A tyrosine set in a β-strand is the most distinctive residue of the site considered here, a surface of strands, helices and loops on an acyl dehydratase from Actinomycetes.

The target sequence is: MSGRLAALAEGDHIVTQTFALNRESLVRYAGASGDLNPIHYRDDVAKSVGLEGVLAHGMLTMGLAIGPLAEWLEGAGHITSYQVRFTKPVYVPSRGSVEVTVAASVSKRDVPEAGQVTVALSVTIGDGVTVLGKAFAVVSPA

The starting minibinder, of 68 residues, is: MEFYHKFKDKSGNELTIYIDDDNFIIVYSYKNGIVKISIERPDDEIEKLFLESLSRQAALALKKILGI

Computed backbone of the complex, before any changes:
Amino acid sequence: MSGRLAALAEGDHIVTQTFALNRESLVRYAGASGDLNPIHYRDDVAKSVGLEGVLAHGMLTMGLAIGPLAEWLEGAGHITSYQVRFTKPVYVPSRGSVEVTVAASVSKRDVPEAGQVTVALSVTIGDGVTVLGKAFAVVSPA
Amino acid sequence: MEFYHKFKDKSGNELTIYIDDDNFIIVYSYKNGIVKISIERPDDEIEKLFLESLSRQAALALKKILGI
């Protein structure tokens, strides 16, 4: 193993990264995903169903949340499971961006199985508002 | 557990979506392994929006982000 996964201890910080999402981000994701629901690009449609405005696709947020850990691994391990709960919408302003901050830390070693690392993901916007709860990834050695 | 949807990509990798009482579960099956993704079922209103976003292309986009 490349050593960096083996060197982790419970409670260790792995990586923190902040992403800026804007309306263009959502257009790109809609094209890549085929999820063209207009709540992701028309404020009037989003408001008509009780939302505050255009919001990010939940699965886009999941992808942003796991990306820093996946990149940090650099082949030292691979993600074998990933779980989340969507807790709050990520509203994206018509001008500017919303910042999504992802922090990965070690929750447990050798759980669920020997050699694996369970990683906790903190995924927040604004002043620490959690948008993905119960966010965990299991990393297996390469 | 209820089967919801299954896809197969051009390389023969399979993506299967299940729904149980507590979770949406996405299983990517590829040549040398499996990646399991679990999403705890949200409140009814968010669940409707999430079910509308479950599609073959959305799941494949997440697969690409995961690097599998």

All structures are predicted, and every statement about binding is computed from them rather than measured. Each mutant is built on the best design so far, called the template, and compared with it. Residues belong to the binder unless assigned to the target.

## Mutant 1

I26A/E40R/L49F alters strand 3, strand 4 and helix 1. The starting design has no reliable placement on the target, so its contacts are unknown. The prediction reads as a probable loss in affinity. The mutant cannot be placed either, leaving the loss unexplained.

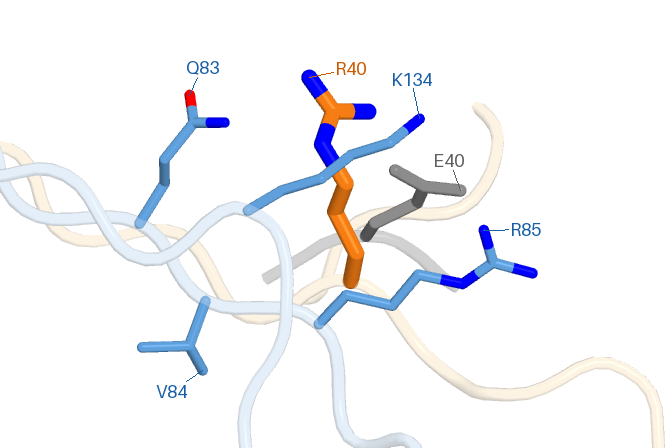
E40R near target Q83, V84, R85 and K134, with the old side chain gray, the new one orange and target residues blue. The close-ups each come from a single predicted structure, whose polar contacts are dashed; the text counts only contacts that most of the models share.

## Mutant 2

I34L/S53L/Q57F changes a strand 4 residue and makes polar positions in a loop and helix 2 hydrophobic. This variant shows poorer predicted binding. Its position remains too uncertain to suggest why.

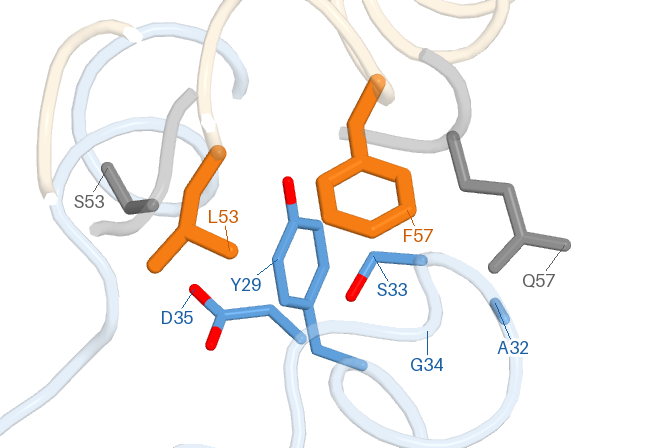
Q57F and S53L near target Y29 and A32 to D35.

## Mutant 3

I39L/A58V shifts a side-chain branch on strand 4 and adds bulk to helix 2. Modelled binding is worse than that of the template. Again there are no trustworthy contacts to interpret.

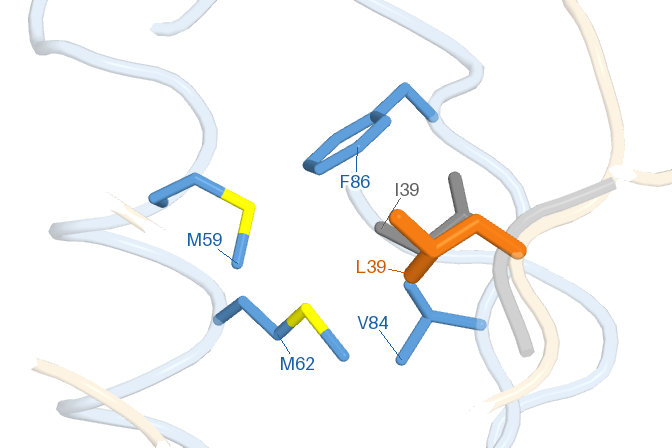
I39L near target M59, M62, V84 and F86.

## Mutant 4

I39S/E40A shortens neighbouring side chains on strand 4. The computed verdict is an impaired binder. No dependable complex emerges to explain it, and the starting design remains the template.

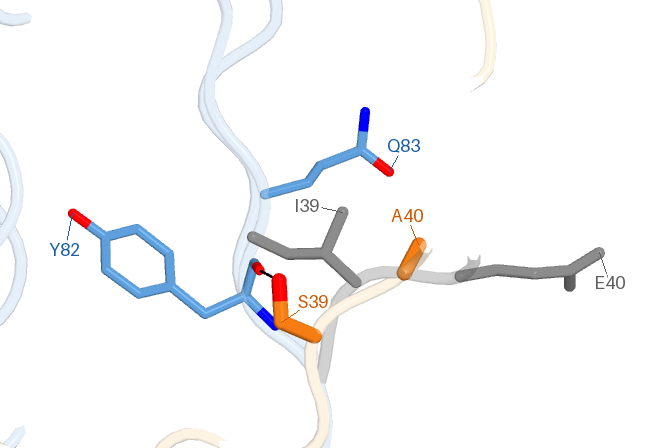
I39S/E40A near target Y82 and Q83, with the old binder superposed on the new pose.

## Mutant 5

A61L/L62I enlarges an alanine and reshapes the adjacent leucine on helix 2, neither having known contacts. The prediction reads as a large gain in affinity.

The binder now docks convincingly. L61 lies against target M59, M62 and Y82, whereas I62 makes no lasting contact. Leucine plausibly fills a hydrophobic patch that alanine is too short to reach, although the substitutions are not tested separately. Both are carried forward.

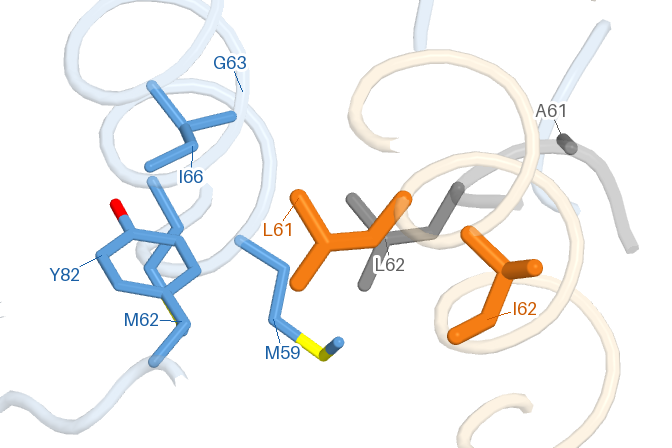
A61L/L62I near target M59, M62, I66 and Y82, with the old binder superposed on the new pose.

## Mutant 6

I34E/K36M/L60G replaces I34, which grazes target T80; K36, whose backbone hydrogen-bonds to that of target T80 and Y82; and L60, which rests on target A32 and S33. The variant shows poorer predicted binding.

The strand 4 contacts persist, but G60 leaves the target, even as R56 gains contact with target G34. Glycine may both remove useful packing and weaken helix 2.

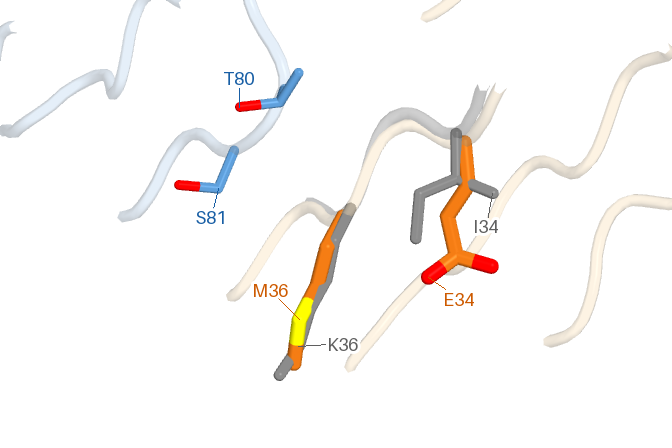
K36M and I34E near target T80 and S81.

## Mutant 7

V35L/S53N changes strand residue V35, which only brushes target I79 and T80, and loop residue S53, which meets target D35. Predicted binding is better than that of the template.

L35 now sits firmly against target I79 and T80, and N53 hydrogen-bonds to the backbone of target G34. Longer hydrophobic reach, the added bond or both may outweigh a new approach of E52 to the similarly charged target D35. This mutant becomes the template.

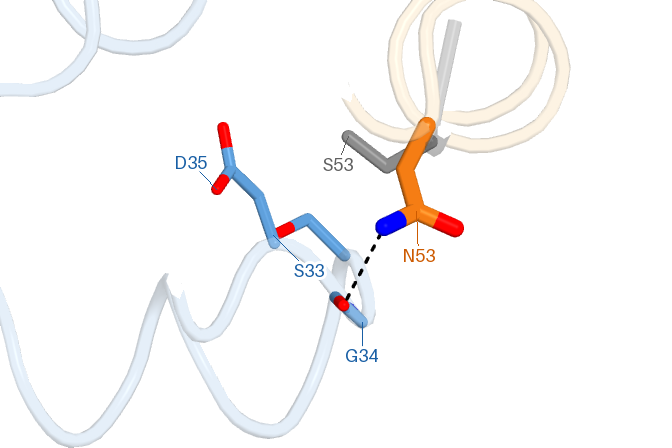
S53N near target S33, G34 and D35.

## Mutant 8

L61Q/I65E makes helix 2 more polar where L61 meets target M59, M62 and Y82, and I65 meets target I66, I79 and Y82. The computed verdict is a severely impaired binder. Reliable docking is lost, probably because burying an amide and a carboxylate against this nonpolar surface strips them of water without compensation.

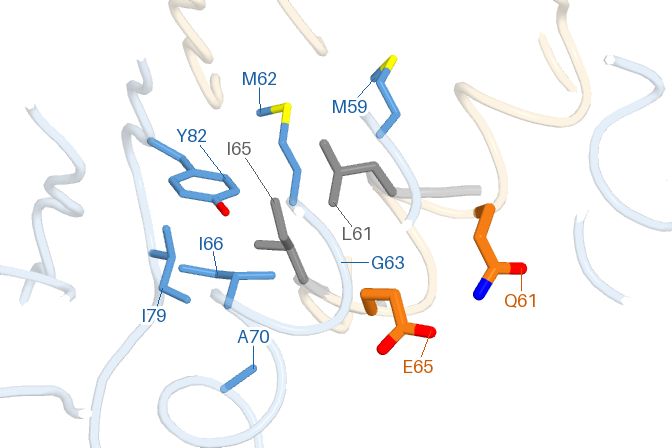
L61Q/I65E superposed on the template's pose, near target M59, M62, I66, I79 and Y82.

## Mutant 9

R56H/K64Y alters helix 2, where R56 bonds to the backbone of target A32 and leans on target S33, and K64 lies over target G63. The prediction suggests no real difference in affinity.

H56 only skims target S33, while Y64 extends to target G67. Elsewhere Q57 and L60 gain packing and F50 and L61 lose some, so the effects may cancel.

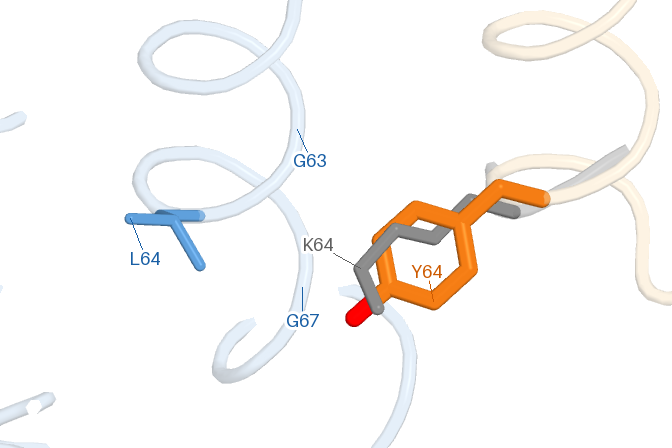
K64Y near target G63, L64 and G67.

## Mutant 10

F50R/E52D/K64R replaces F50, which contacts target M59 and F86 from helix 1, along with E52 near target D35 and K64 on target G63. The variant shows essentially unchanged predicted binding.

R50 moves to target L55. D52 hydrogen-bonds to target N37 but stays near target D35, and R64 bonds to the backbone of target G63. These additions may offset the lost aromatic packing.

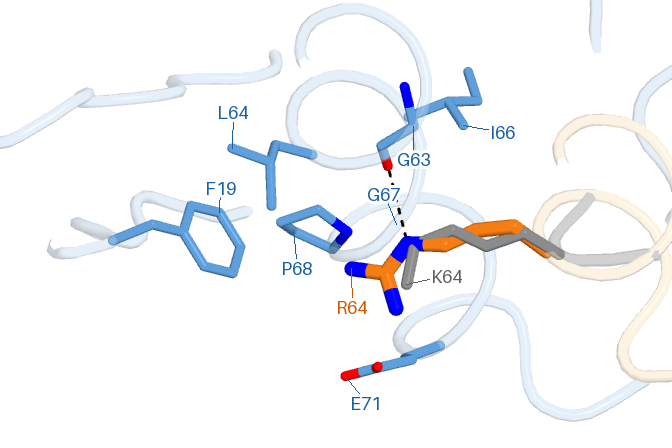
K64R near target G63, L64, I66 and G67.

## Mutant 11

S38L/E40Y enlarges strand 4 residues that pair with the target's backbone, S38 at target Y82 and V84, and E40 at target V84. E40 also forms salt bridges with target R85 and K134. Modelled binding is far worse than that of the template.

The binder can no longer be placed with confidence. Added bulk may obstruct strand pairing, and tyrosine cannot replace the negative charge.

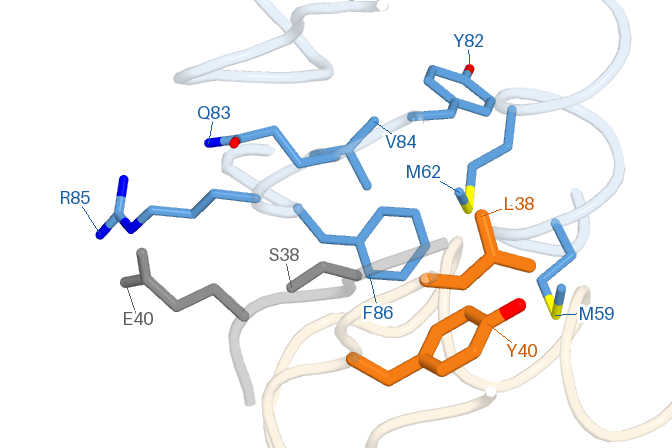
S38L/E40Y superposed on the template's pose, near target Y82 to F86.

## Mutant 12

I37M/E40D/R56Y changes I37, in light contact with target M62 and Y82, together with the salt-bridging E40 and backbone-bonding R56. The computed verdict is an impaired binder.

M37 settles on target Y82 and D40 keeps the salt bridges, but Y56 lacks the bond to target A32, and L61 leaves target M59. Similar losses are tolerated in mutant 9, so the contacts give no clear cause.

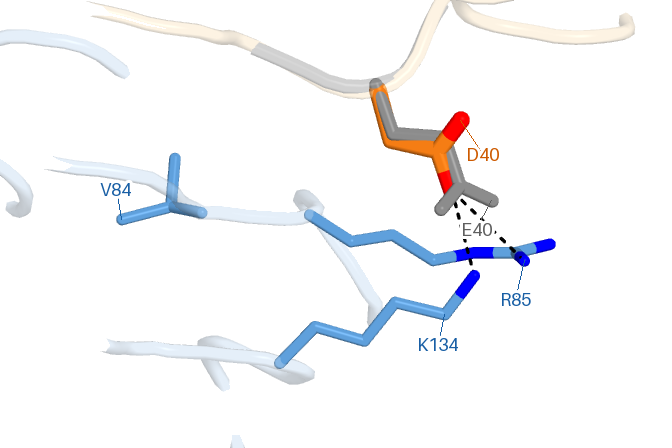
E40D near target V84, R85 and K134.

## Mutant 13

S38T/F50K/E52R alters S38, which lies against target Q83, F50 on target M59 and F86, and E52 beside target D35. The predicted affinity is probably no different.

T38 preserves the strand pairing, K50 grazes target N37, and R52 rests on target D35 and N37. Relief of charge repulsion may balance the packing lost at positions 50 and 61.

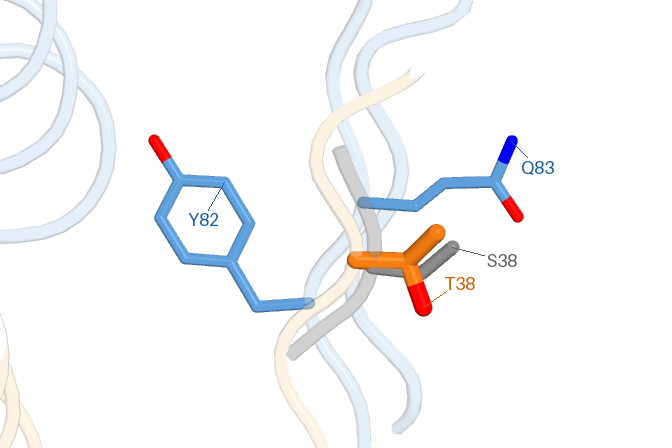
S38T near target Y82 and Q83.

## Mutant 14

I37V/F50H/R56F revisits I37 near target M62 and Y82, F50 on target M59 and F86, and R56 at target A32 and S33. The variant shows about the same predicted binding.

V37 meets target Y82, F56 meets target S33, and H50 has no persistent partner, while E40 and P42 gain contact with target F86. Neither F50 nor R56 appears indispensable.

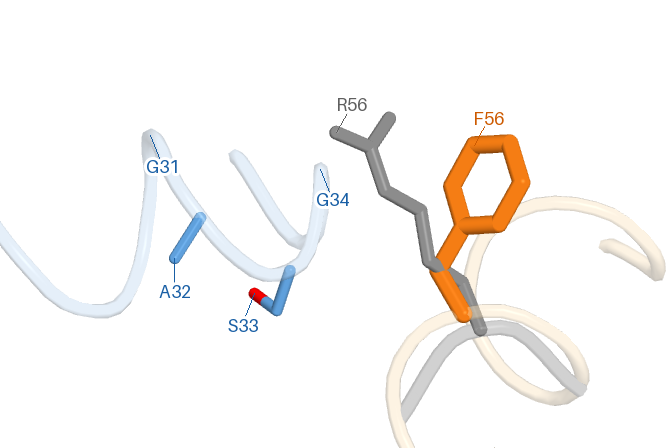
R56F near target G31 to G34.

## Mutant 15

E40K/L54H reverses the charge facing target R85 and K134 and replaces a helix 2 leucine that touches target M59. Computed binding is worse than that of the template.

K40 retains its backbone bond but forms no salt bridges, H54 disengages, and F50 loses its packing. Lysine beside basic target residues is a likely penalty, though lost hydrophobic contact may contribute.

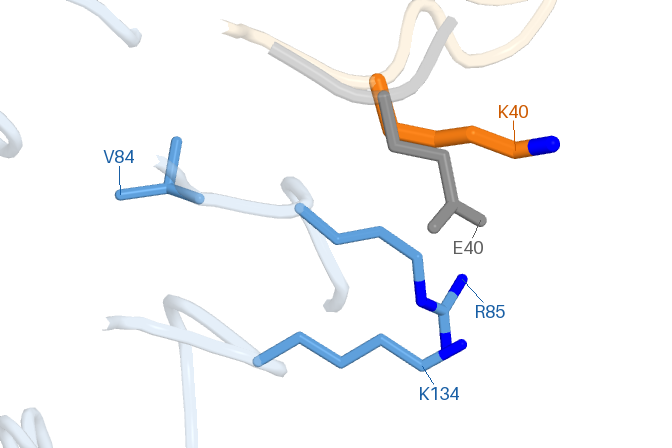
E40K near target V84, R85 and K134.

## Mutant 16

S38T/R41L/E45Y changes the strand-paired S38, along with R41 on strand 4 and E45 in the following loop, neither of which steadily touches the target. The computed verdict is an improved binder.

L41 reaches target F86, Y45 lies along target F86, T87, K88 and P89, and E40 extends the backbone pairing to target F86, although F50 and L54 lose packing. Since T38 makes the same contacts as serine, the new nonpolar coverage is the likelier cause. All three substitutions enter the template.

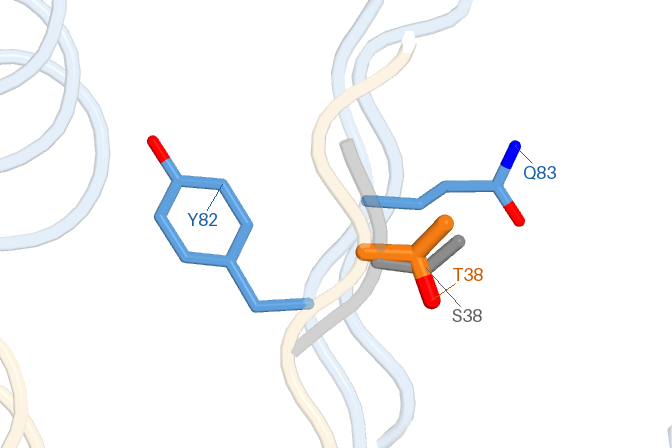
S38T beside target Y82 and Q83.

## Mutant 17

D20T/L60M changes a strand 2 residue without stable target contact and the leucine on target A32 and S33. The prediction suggests no real change in affinity.

T20 remains unengaged, while M60 keeps leucine's contacts and adds target Y29. Small losses at R56 and K64 may offset this, and the template is retained.

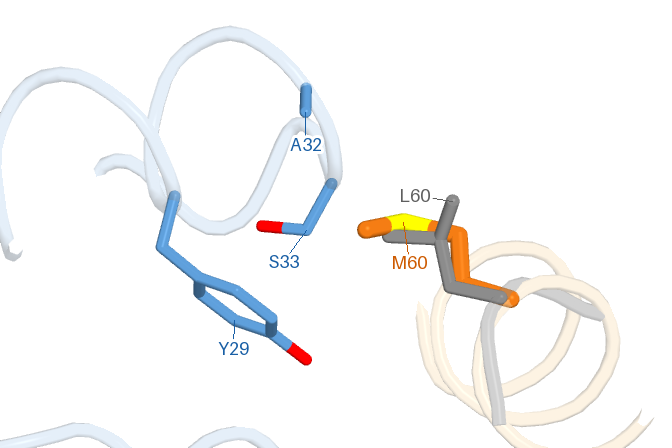
L60M near target Y29, A32 and S33.

## Mutant 18

F24D/K36Y/I65L replaces F24, a strand 3 residue with no steady target partner, the backbone-paired K36, and I65 on target I66, I79 and Y82. The variant shows poorer predicted binding.

Contacts at these positions are unchanged, but L35 leaves target I79 and I37 leaves target Y82. Strand 4 may be disturbed indirectly, though no single substitution can be blamed.

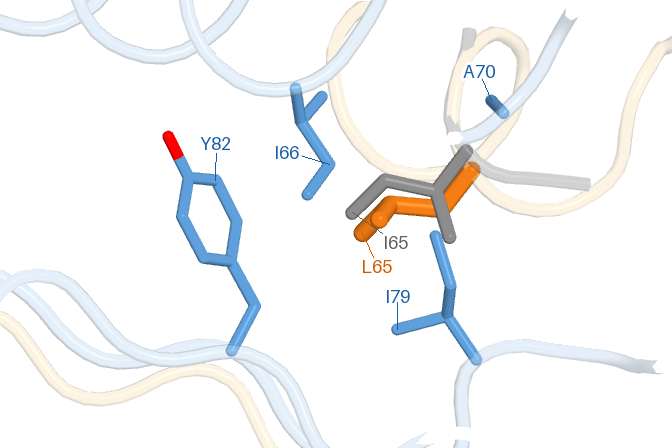
I65L near target I66, A70, I79 and Y82.

## What the predictions favor

Mutant 16 is the best design overall, carrying V35L/S38T/R41L/E45Y/S53N/A61L/L62I. Its interface is confidently modelled, and its predicted binding is far better than that of the start.

Its sequence is: MEFYHKFKDKSGNELTIYIDDDNFIIVYSYKNGILKITIELPDDYIEKLFLENLSRQAALLIKKILGI

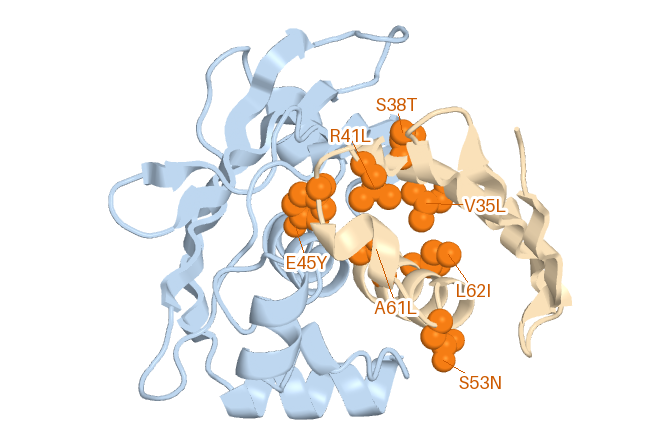
The final complex, with the target pale blue, the binder pale orange and side chains that differ from the start as orange spheres.

The predictions favor a binder whose strand 4 pairs, through positions 36, 38 and 40, with the target strand from T80 to F86. Position 38 suits a small serine or threonine, and position 40 a glutamate facing target R85 and K134. Alongside, aliphatic residues at 35, 39, 61 and 65 cover the hydrophobic surface around target Y82. Leucine at 41 and tyrosine at 45 extend that coverage around target F86, while asparagine at 53 and leucine or methionine at 60 engage target A32 to G34.

Positions 50, 52, 56 and 64 appear more permissive. Although every substitution is tested in combination, the predictions argue against polar residues at 61 and 65, bulky ones at 38 and 40, positive charge at 40 and glycine at 60.